The target was the medium/long-chain acyl-CoA thioesterase YigI from Parvibaculaceae.

Target sequence: MSPAATPAHDASPLAPIDTEKLDGELRRVADAVLGQPFTRLLGTRITEISAGTLTLAIDNRQDLSQQNGFIHGGVIGYLADNACAAVAGTMRPEGALGAVTAEYKINILRPAVGHTAVSRATIIRAGRSQSVTEARVSCITGTEEKLVAVALATISYLYP

Starting nanobody sequence: QWQLVESGGGLVQAGGSLRLSCTASGRTFRYYAMGWYRQTAGNEREWVAFIFGNGNTMYADSVKGRFTISRDNAKNTVYLQMNSLKPEDTAVYYCARVRAASDDGSEADYWGQGTPVTVSS

Predicted starting complex, target first:
């Protein structure tokens, strides 16, 4: 018999969350992100969500590649933008219908090389009209993770 | 679906300490922000402290340095350690699941029934 495995954390950090276990604003955000046709097209999943934090992941494949086999910079930008906007929704003010990106700036730090890209977003400051959010995008191969981009965003809440 | 039960309130002398506890009956407790609010007679409920799933905290100015919020995700419990208590801390203290928090205010979607705290002079 193999020796007992080392105790693992609650779940694989790259596994999709089980949205059926969520309620309130976290469930609403998860459903909205996963319901986007673009999410389905790109194969994006949510791997972590809590009040003020959210992680998106996407597995690399050839049709996400630029000409040298790196994950296309547009995919990296999408992961930053979408995560920044989604995390703002986890603390959405009463009466807001949704959230949209007003602006973001991204700095690309390294070529995007790996099996999986992850975008880890956090709220920096929540306001009634807007939130400021940050995303850090990394590429993962096996156990190695390298930061490839950072982004700062202003997310506007939509009201009737 | 979520129930929140506070405990630990009571009567204490000024300068004393109390520790409030709040146990949640919801699943995925660790994902949700939790908070303590308080209400004095004749006033609106006001926030006291928040703790987010990642452990980050926020405090009202009136309690900074005296109160500490913490959580134990394995026990679905959030705590408020209240030190250097003053008569003006007298209130009913409520545990809540925080829906939204900003510089301008906060919103909660689940509330406990409250635990009274009286600080005597």
């Amino acid at each position: 018999m193999s020796p007992a495995a080392t105790p693992a954390h609650d779940a694989s950090p790259l596994a999709p969350i089980d949205t059926e276990k969520l309620d309130g604003e976290l469930r609403r955000v998860a459903d909205a992100v996963l319901g986007q046709p673009f999410t389905r097209l790109l194969g994006t999943r949510i791997t972590e969500i809590s009040a003020g934090t959210l992680t998106l992941a996407i597995d690399n494949r050839q049709d996400l590649s630029q000409q040298n086999g790196f994950i296309h910079g547009g995919v990296i930008g999408y992961l930053a933008d979408n995560a920044c906007a989604a995390v703002a929704g986890t603390m959405r003010p009463e009466g807001a219908l949704g959230a949209v990106t007003a602006e973001y700036k991204i700095n690309i730090l390294r070529p995007a090389v790996g099996h999986t890209a992850v975008s880890r977003a956090t709220i920096i400051r929540a306001g009634r009209s807007q939130s400021v959010t940050e995303a850090r995008v990394s590429c993962i191969t096996g156990t190695e993770e390298k930061l490839v981009a950072v982004a700062l965003a202003t997310i506007s809440y939509l009201y009737p | 679906q979520w129930q929140l039960v506070e405990s630990g309130g009571g009567l204490v002398q000024a300068g004393g300490s109390l520790r409030l506890s709040c146990t949640a009956s919801g699943r995925t407790f660790r994902y949700y922000a939790m908070g303590w609010y308080r209400q004095t007679a004749g006033n609106e409920r006001e926030w006291v402290a928040f703790i987010f799933g990642n452990g980050n905290t926020m405090y009202a100015d009136s309690v900074k340095g005296r109160f500490t919020i913490s959580r134990d995700n394995a026990k679905n419990t959030v705590y408020l350690q209240m030190n250097s208590l003053k008569p003006e801390d007298t209130a009913v203290y409520y545990c809540a699941r925080v829906r939204a928090a900003s510089d301008d205010g906060s919103e909660a979607d689940y509330w406990g029934q409250g635990t009274p705290v009286t600080v005597s002079s």

All structures and binding changes described here were predicted by computer, and none was measured in an experiment.

The first variant, with lysine in place of the nanobody's Tyr32 and tyrosine in place of its Arg99, was predicted to weaken binding. In the CDR1 loop, Tyr32 had hydrogen-bonded to target Asp23 and rested against target Leu26. In CDR3, Arg99 had formed a salt bridge with target Glu25 and a hydrogen bond to the backbone of target Arg92. The variant could not be placed reliably, so its contacts were unknown, and the starting design remained the incumbent.

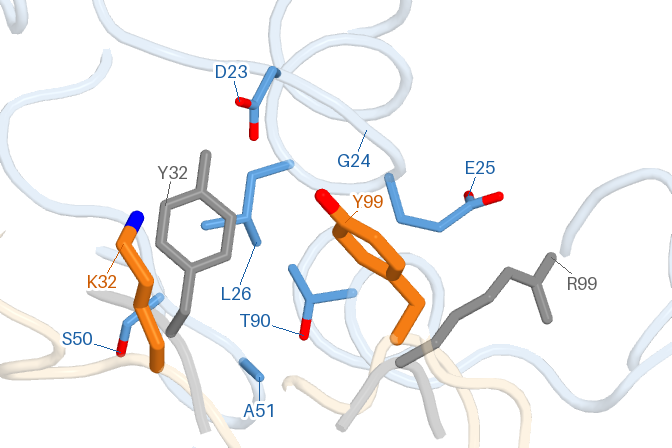
Lysine in place of Tyr32 and tyrosine in place of Arg99, with old side chains gray, new ones orange, and target residues, including Asp23, Glu25 and Leu26, blue. These views use one predicted model apiece and draw its polar contacts as dashes; the text goes by what most predictions agree on, which may be fewer bonds.

Isoleucine in place of Tyr32, with tyrosine in place of Asp104, was computed to be unfavorable. Asp104 in CDR3 had only grazed target Arg128. No dependable structure emerged, but isoleucine lacks the hydroxyl that Tyr32 had offered target Asp23, which may have contributed.

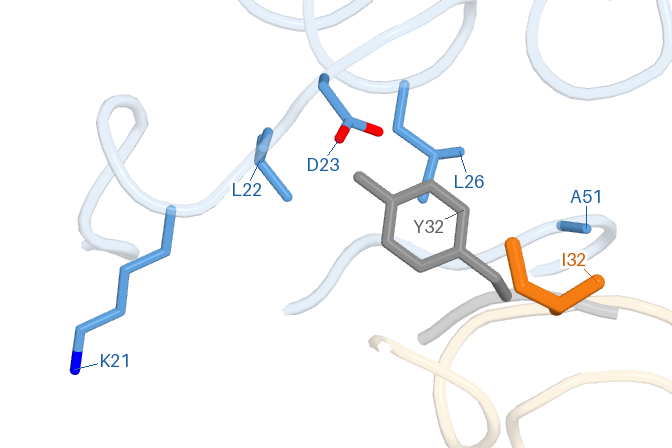
Isoleucine in place of Tyr32, near target Leu22, Asp23 and Leu26.

Predicted binding weakened with tryptophan in place of Phe52 and isoleucine in place of Arg99. Phe52 in CDR2 had lain against target Ala51 and Met91. The new arrangement was uncertain, though a larger ring might have crowded that patch, and isoleucine had no charge to pair with target Glu25.

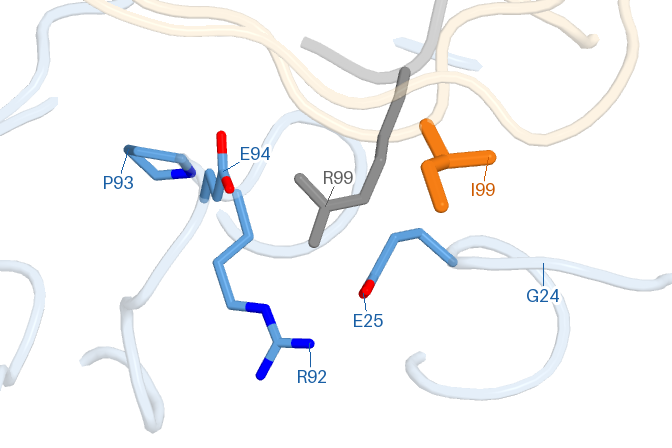
Isoleucine in place of Arg99, near target Glu25, Arg92 and Glu94.

A variant carrying proline in place of Ala33 and leucine in place of Arg99 was computed to be unfavorable. Ala33 in CDR1 had made only glancing contact with target Ala51. Without a trustworthy model of the complex, backbone strain from proline and loss of the salt bridge to target Glu25 both remained possible causes.

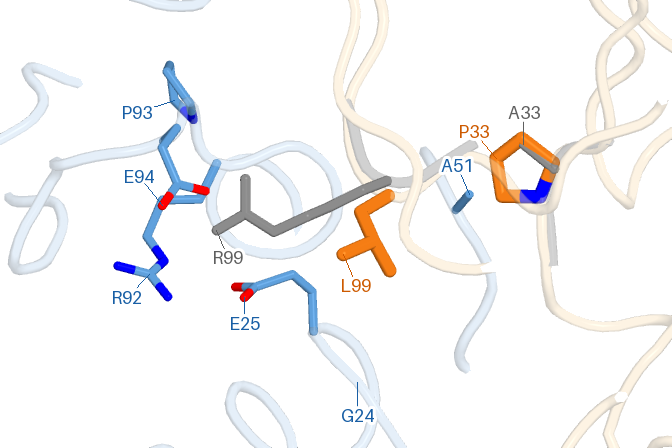
Proline in place of Ala33 and leucine in place of Arg99, overlaid on the incumbent's pose near target Glu25, Ala51 and Arg92.

Aspartate in place of Tyr31, together with leucine in place of Arg99, was predicted to weaken binding. The Tyr31 ring in CDR1 had packed against target Leu22 and Ser50. The variant's position was unresolved, but it had given up both that ring and the positive charge facing target Glu25, and either loss could have mattered.

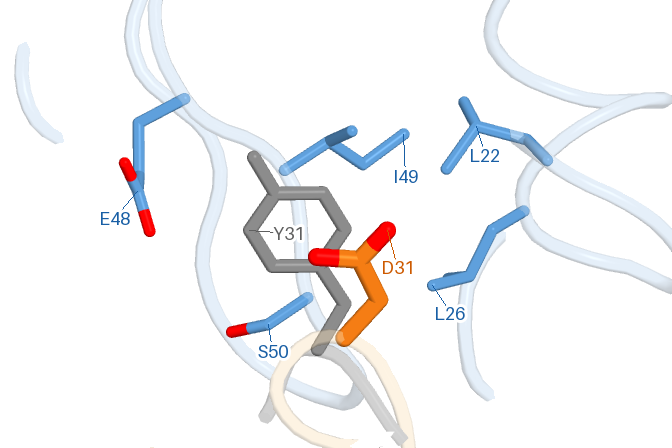
Aspartate in place of Tyr31, overlaid on the incumbent's pose near target Leu22, Glu48 and Ser50.

Glutamine in place of Thr28 and tryptophan in place of Tyr32 were computed to be an unfavorable pair. Thr28 had sat against target Lys21 and hydrogen-bonded to its backbone. Both replacements were larger and might have upset the spacing of CDR1's hydrogen bonds, although no reliable structure was available to show it.

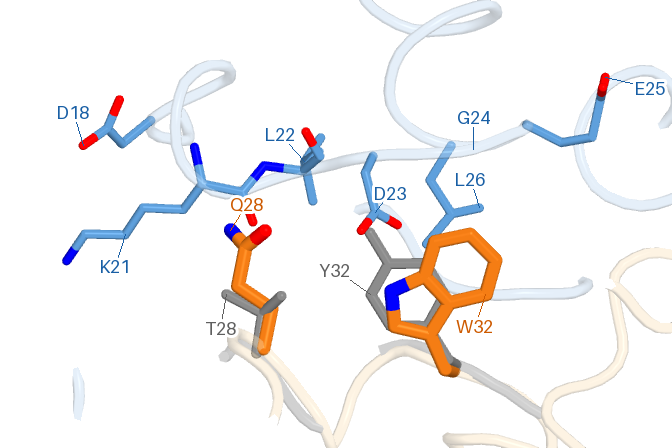
Glutamine in place of Thr28 and tryptophan in place of Tyr32, overlaid on the incumbent's pose near target Lys21, Asp23 and Leu26.

With arginine in place of Tyr32 and aspartate in place of Glu107, binding was predicted to weaken. Glu107 in CDR3 had hydrogen-bonded to the backbone of target Glu94 despite their like charges. The new contacts were uncertain. Aspartate may have kept the repulsion while falling short of the bond, and arginine may have been a poor substitute for a ring against target Leu26.

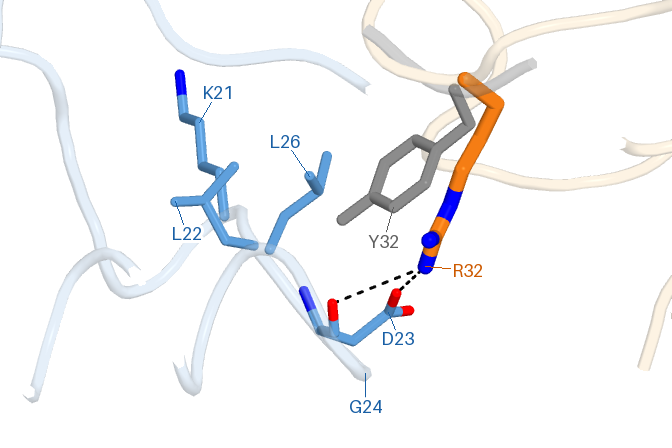
Arginine in place of Tyr32, near target Asp23, Gly24 and Leu26.

Next came histidine in place of Tyr32 and tyrosine in place of Phe52, a combination computed to be unfavorable. Both positions stayed aromatic, yet the nanobody found no convincing placement. Histidine may have been too short to reach target Asp23, or the added hydroxyl may have suited the nonpolar target residues Ala51 and Met91 poorly.

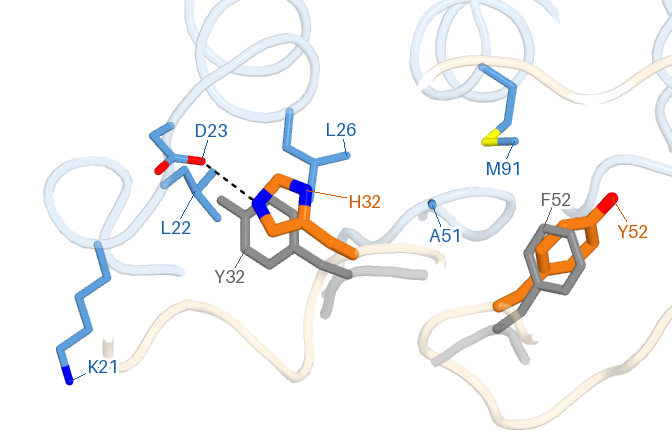
Histidine in place of Tyr32 and tyrosine in place of Phe52, near target Asp23, Ala51 and Met91.

Tryptophan in place of Tyr32, this time with asparagine in place of Glu107, was predicted to weaken binding. Asparagine removed the like charge beside target Glu94, but the mutations also put the hydrogen bonds to that residue and to target Asp23 at risk. The modelled complex was too doubtful to tell which survived.

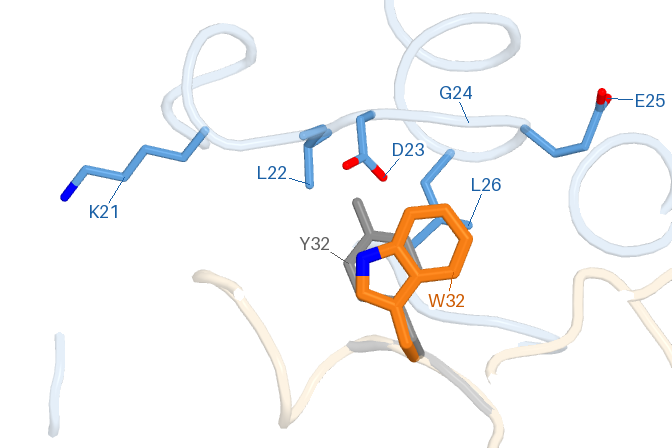
Tryptophan in place of Tyr32, overlaid on the incumbent's pose near target Asp23, Glu25 and Leu26.

The computed effect of lysine in place of Tyr32 and phenylalanine in place of Tyr110 was unfavorable. Tyr110 in CDR3 had merely brushed target Asp23, so Tyr32 seemed the likelier loss, though the variant had no settled pose. Target Asp23 already had a salt bridge to the nanobody's Arg97 and perhaps gained little from another positive charge.

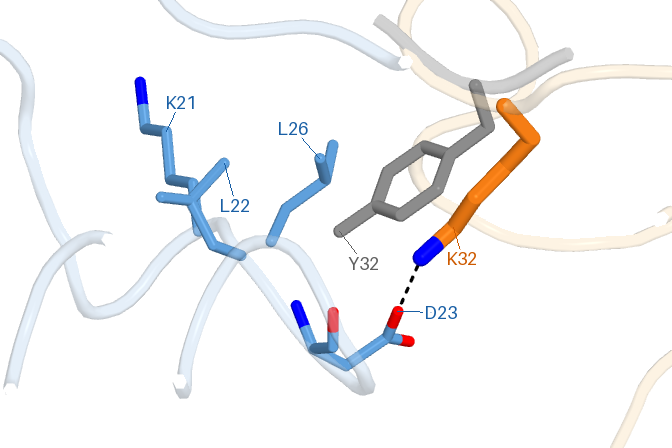
Lysine in place of Tyr32, near target Lys21, Asp23 and Leu26.

Phenylalanine in place of Tyr31 plus arginine in place of Tyr32 was predicted to weaken binding. The tyrosines had covered target Leu22, Leu26 and Ser50, and their replacements could not be located with confidence. The result fitted a preference for tyrosine at position 32, although that residue had never been mutated alone.

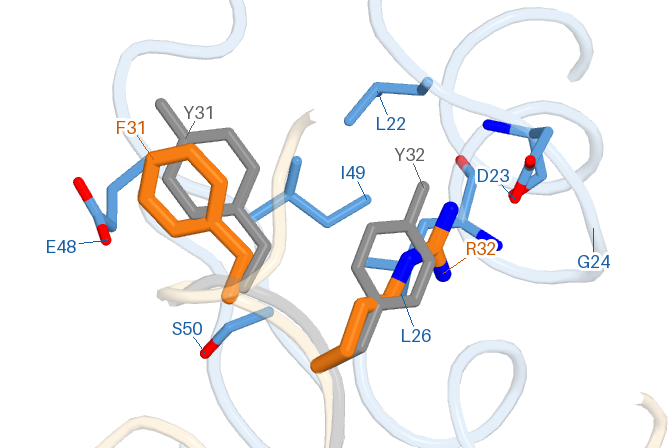
Phenylalanine in place of Tyr31 and arginine in place of Tyr32, overlaid on the incumbent's pose near target Leu22, Asp23 and Ser50.

Leucine in place of Phe52 plus phenylalanine in place of Ala100 was predicted to strengthen binding greatly. Ala100 in CDR3 had scarcely reached target Met91, Arg92 and Pro93. The new ring packed between two target loops, against Arg92 and Pro93 in one and Ala126, Gly127 and Arg128 in the other. Proline and glycine offer surfaces that a flat ring can approach closely, so filling this space plausibly helped.

Leu52 kept the contact with target Met91 but not with Ala51. Elsewhere, the nanobody's Asn54 stopped packing against target Thr53, as did its Ser102 against target Gly127. The contributions of the two mutations could not be separated, and both were carried into the new incumbent.

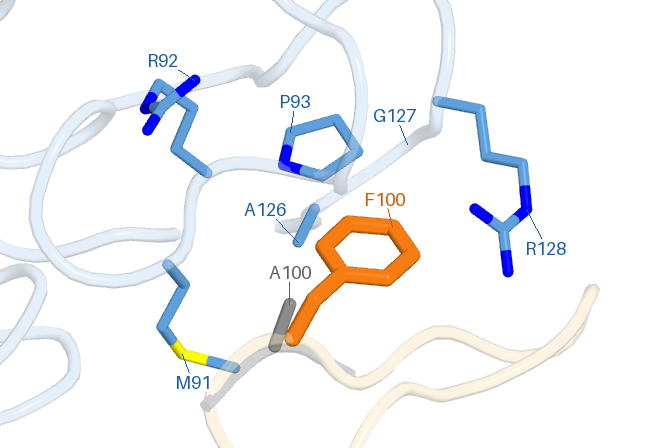
Phenylalanine in place of Ala100, near target Arg92, Pro93, Ala126, Gly127 and Arg128.

On that background, phenylalanine in place of Tyr31 and lysine in place of Ser102 were computed to be strongly unfavorable. Tyr31 had been resting on target Leu22, Leu26 and Ser50, while Ser102 in CDR3 lightly touched target Ala126 and Gly127. A long, positive lysine might have fitted badly near target Arg125 and Arg128, but no credible pose emerged, and the old contacts did not explain so large a drop.

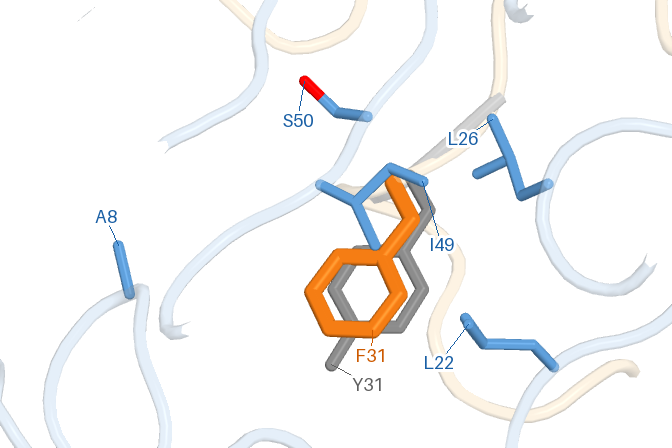
Phenylalanine in place of Tyr31, near target Leu22, Leu26 and Ser50.

Asparagine in place of Arg99, with glutamate in place of Asp103, was predicted to weaken binding sharply. The original residues had formed salt bridges with target Glu25 and Arg125, respectively. Glutamate preserved its position's charge, whereas asparagine lost both charge and reach. That made position 99 the stronger suspect, although the new geometry was unreliable.

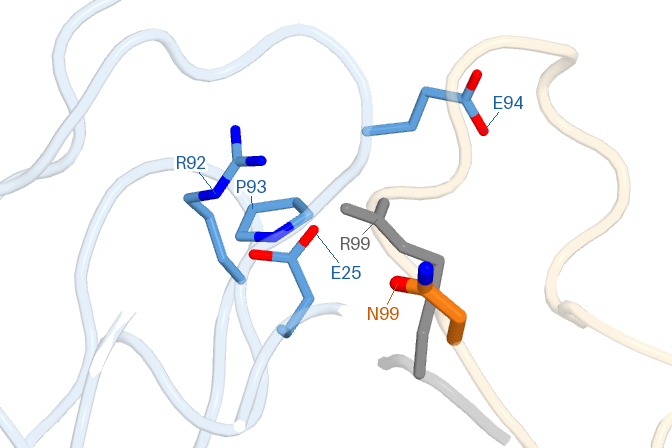
Asparagine in place of Arg99, overlaid on the incumbent's pose near target Glu25, Arg92 and Glu94.

Arginine in place of Tyr31, with proline in place of Ala101, was computed to be strongly favorable. Arg31 gave up the packing against target Leu22 and Leu26 but formed a salt bridge with target Glu48 and a hydrogen bond to the backbone of target Ile49, roles suited to its long, positively charged side chain. It retained the contact with target Ser50 and the backbone-to-backbone hydrogen bond with target Ala51.

In CDR3, Ala101 had only skimmed target Met91 and Ala126, whereas Pro101 packed against that methionine and may have stiffened the loop. The nanobody's Arg27 now leaned on target Lys21, its Arg30 also paired with target Glu48, and its Ser102 hydrogen-bonded to the backbone of target Ala126, though Phe100 no longer packed against target Arg92. Either mutation or both could have driven the gain, and this variant became the incumbent.

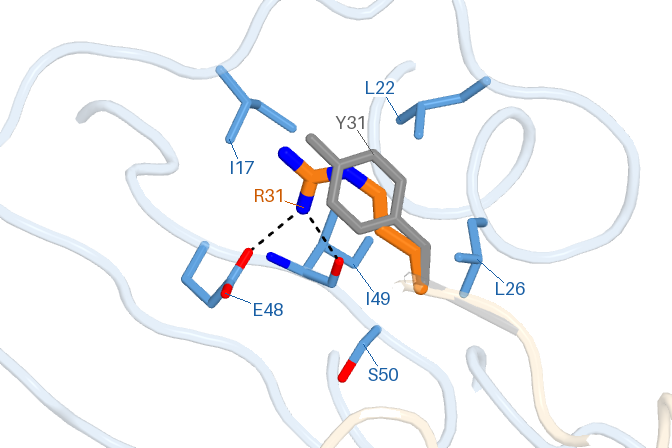
Arginine in place of Tyr31, near target Glu48, Ile49 and Ser50.

Binding was predicted to weaken with lysine in place of Arg30 and methionine in place of Phe100. Lys30 kept the positive charge but lost the salt bridge to target Glu48 and only grazed target Ser50. Met100 still met target Pro93, Gly127 and Arg128 but no longer Ala126, and a hydrogen bond from the nanobody's Asn54 to target Thr53 disappeared. Side-chain shape apparently mattered beyond charge or hydrophobicity, and the incumbent stood.

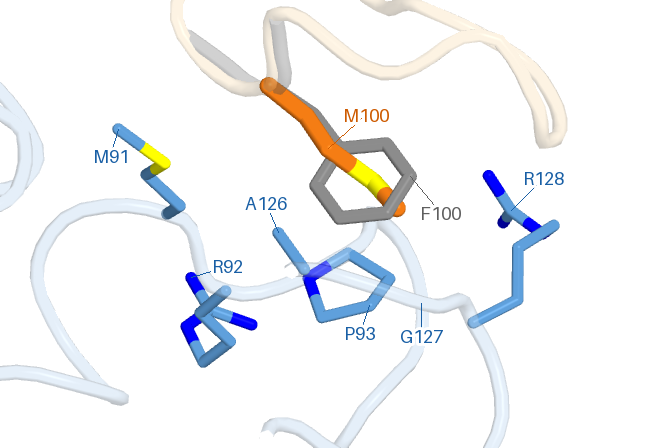
Methionine in place of Phe100, near target Pro93, Ala126, Gly127 and Arg128.

Glutamate in place of Asp103 and tyrosine in place of Asp104 were computed to be unfavorable. Glu103 maintained the salt bridge to target Arg125. In the incumbent, Asp104 had nestled against target Gly127 and Arg128 and hydrogen-bonded to the latter's backbone, but Tyr104 made only faint contact with target Arg125 and Arg128. The nanobody's Ser102 also lost its packing against target Ala126. A small acid probably suited this positive patch better than a bulky ring, and neither mutation was kept.

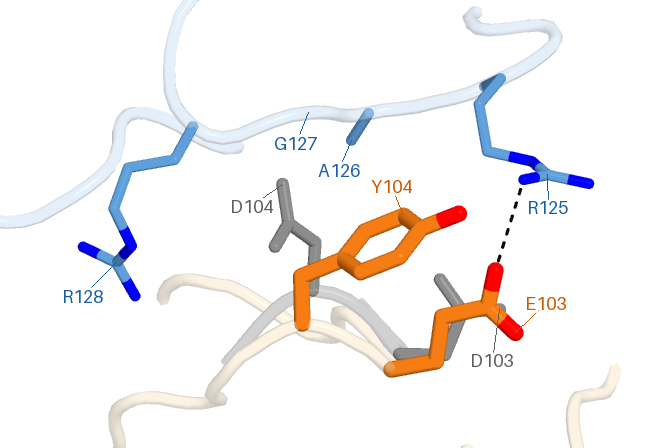
Glutamate in place of Asp103 and tyrosine in place of Asp104, near target Arg125, Ala126, Gly127 and Arg128.

The best design overall, predicted to bind far more strongly than the start, carried arginine in place of Tyr31, leucine in place of Phe52, phenylalanine in place of Ala100 and proline in place of Ala101.

Final nanobody sequence: QWQLVESGGGLVQAGGSLRLSCTASGRTFRRYAMGWYRQTAGNEREWVAFILGNGNTMYADSVKGRFTISRDNAKNTVYLQMNSLKPEDTAVYYCARVRFPSDDGSEADYWGQGTPVTVSS

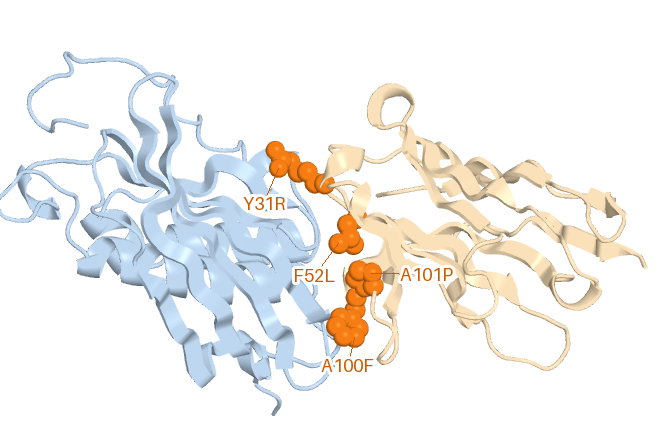
The whole final complex, with the target pale blue, the nanobody pale orange and the side chains that differ from the start as orange spheres.

Against this target, the predictions favored a CDR1 with arginines at positions 30 and 31 facing target Glu48, and tyrosine at 32 joining the nanobody's Arg97 at target Asp23. For nonpolar packing, they favored leucine at 52 and proline at 101 against target Met91, with an aromatic ring at 100 between target Pro93 and Gly127. Elsewhere in CDR3 they favored complementary charges: arginine at 99 for target Glu25, and acids at 103, 104 and 107 beside target Arg125 and Arg128.

Because the mutations came in pairs, these preferences were inferences at the level of single residues. The most consistent warning was against replacing the nanobody's Tyr32 or Arg99, since every variant that did so was predicted to bind more weakly. More tentatively, the predictions argued against a bulky ring at 104, lysine at 30 or 102, and methionine at 100.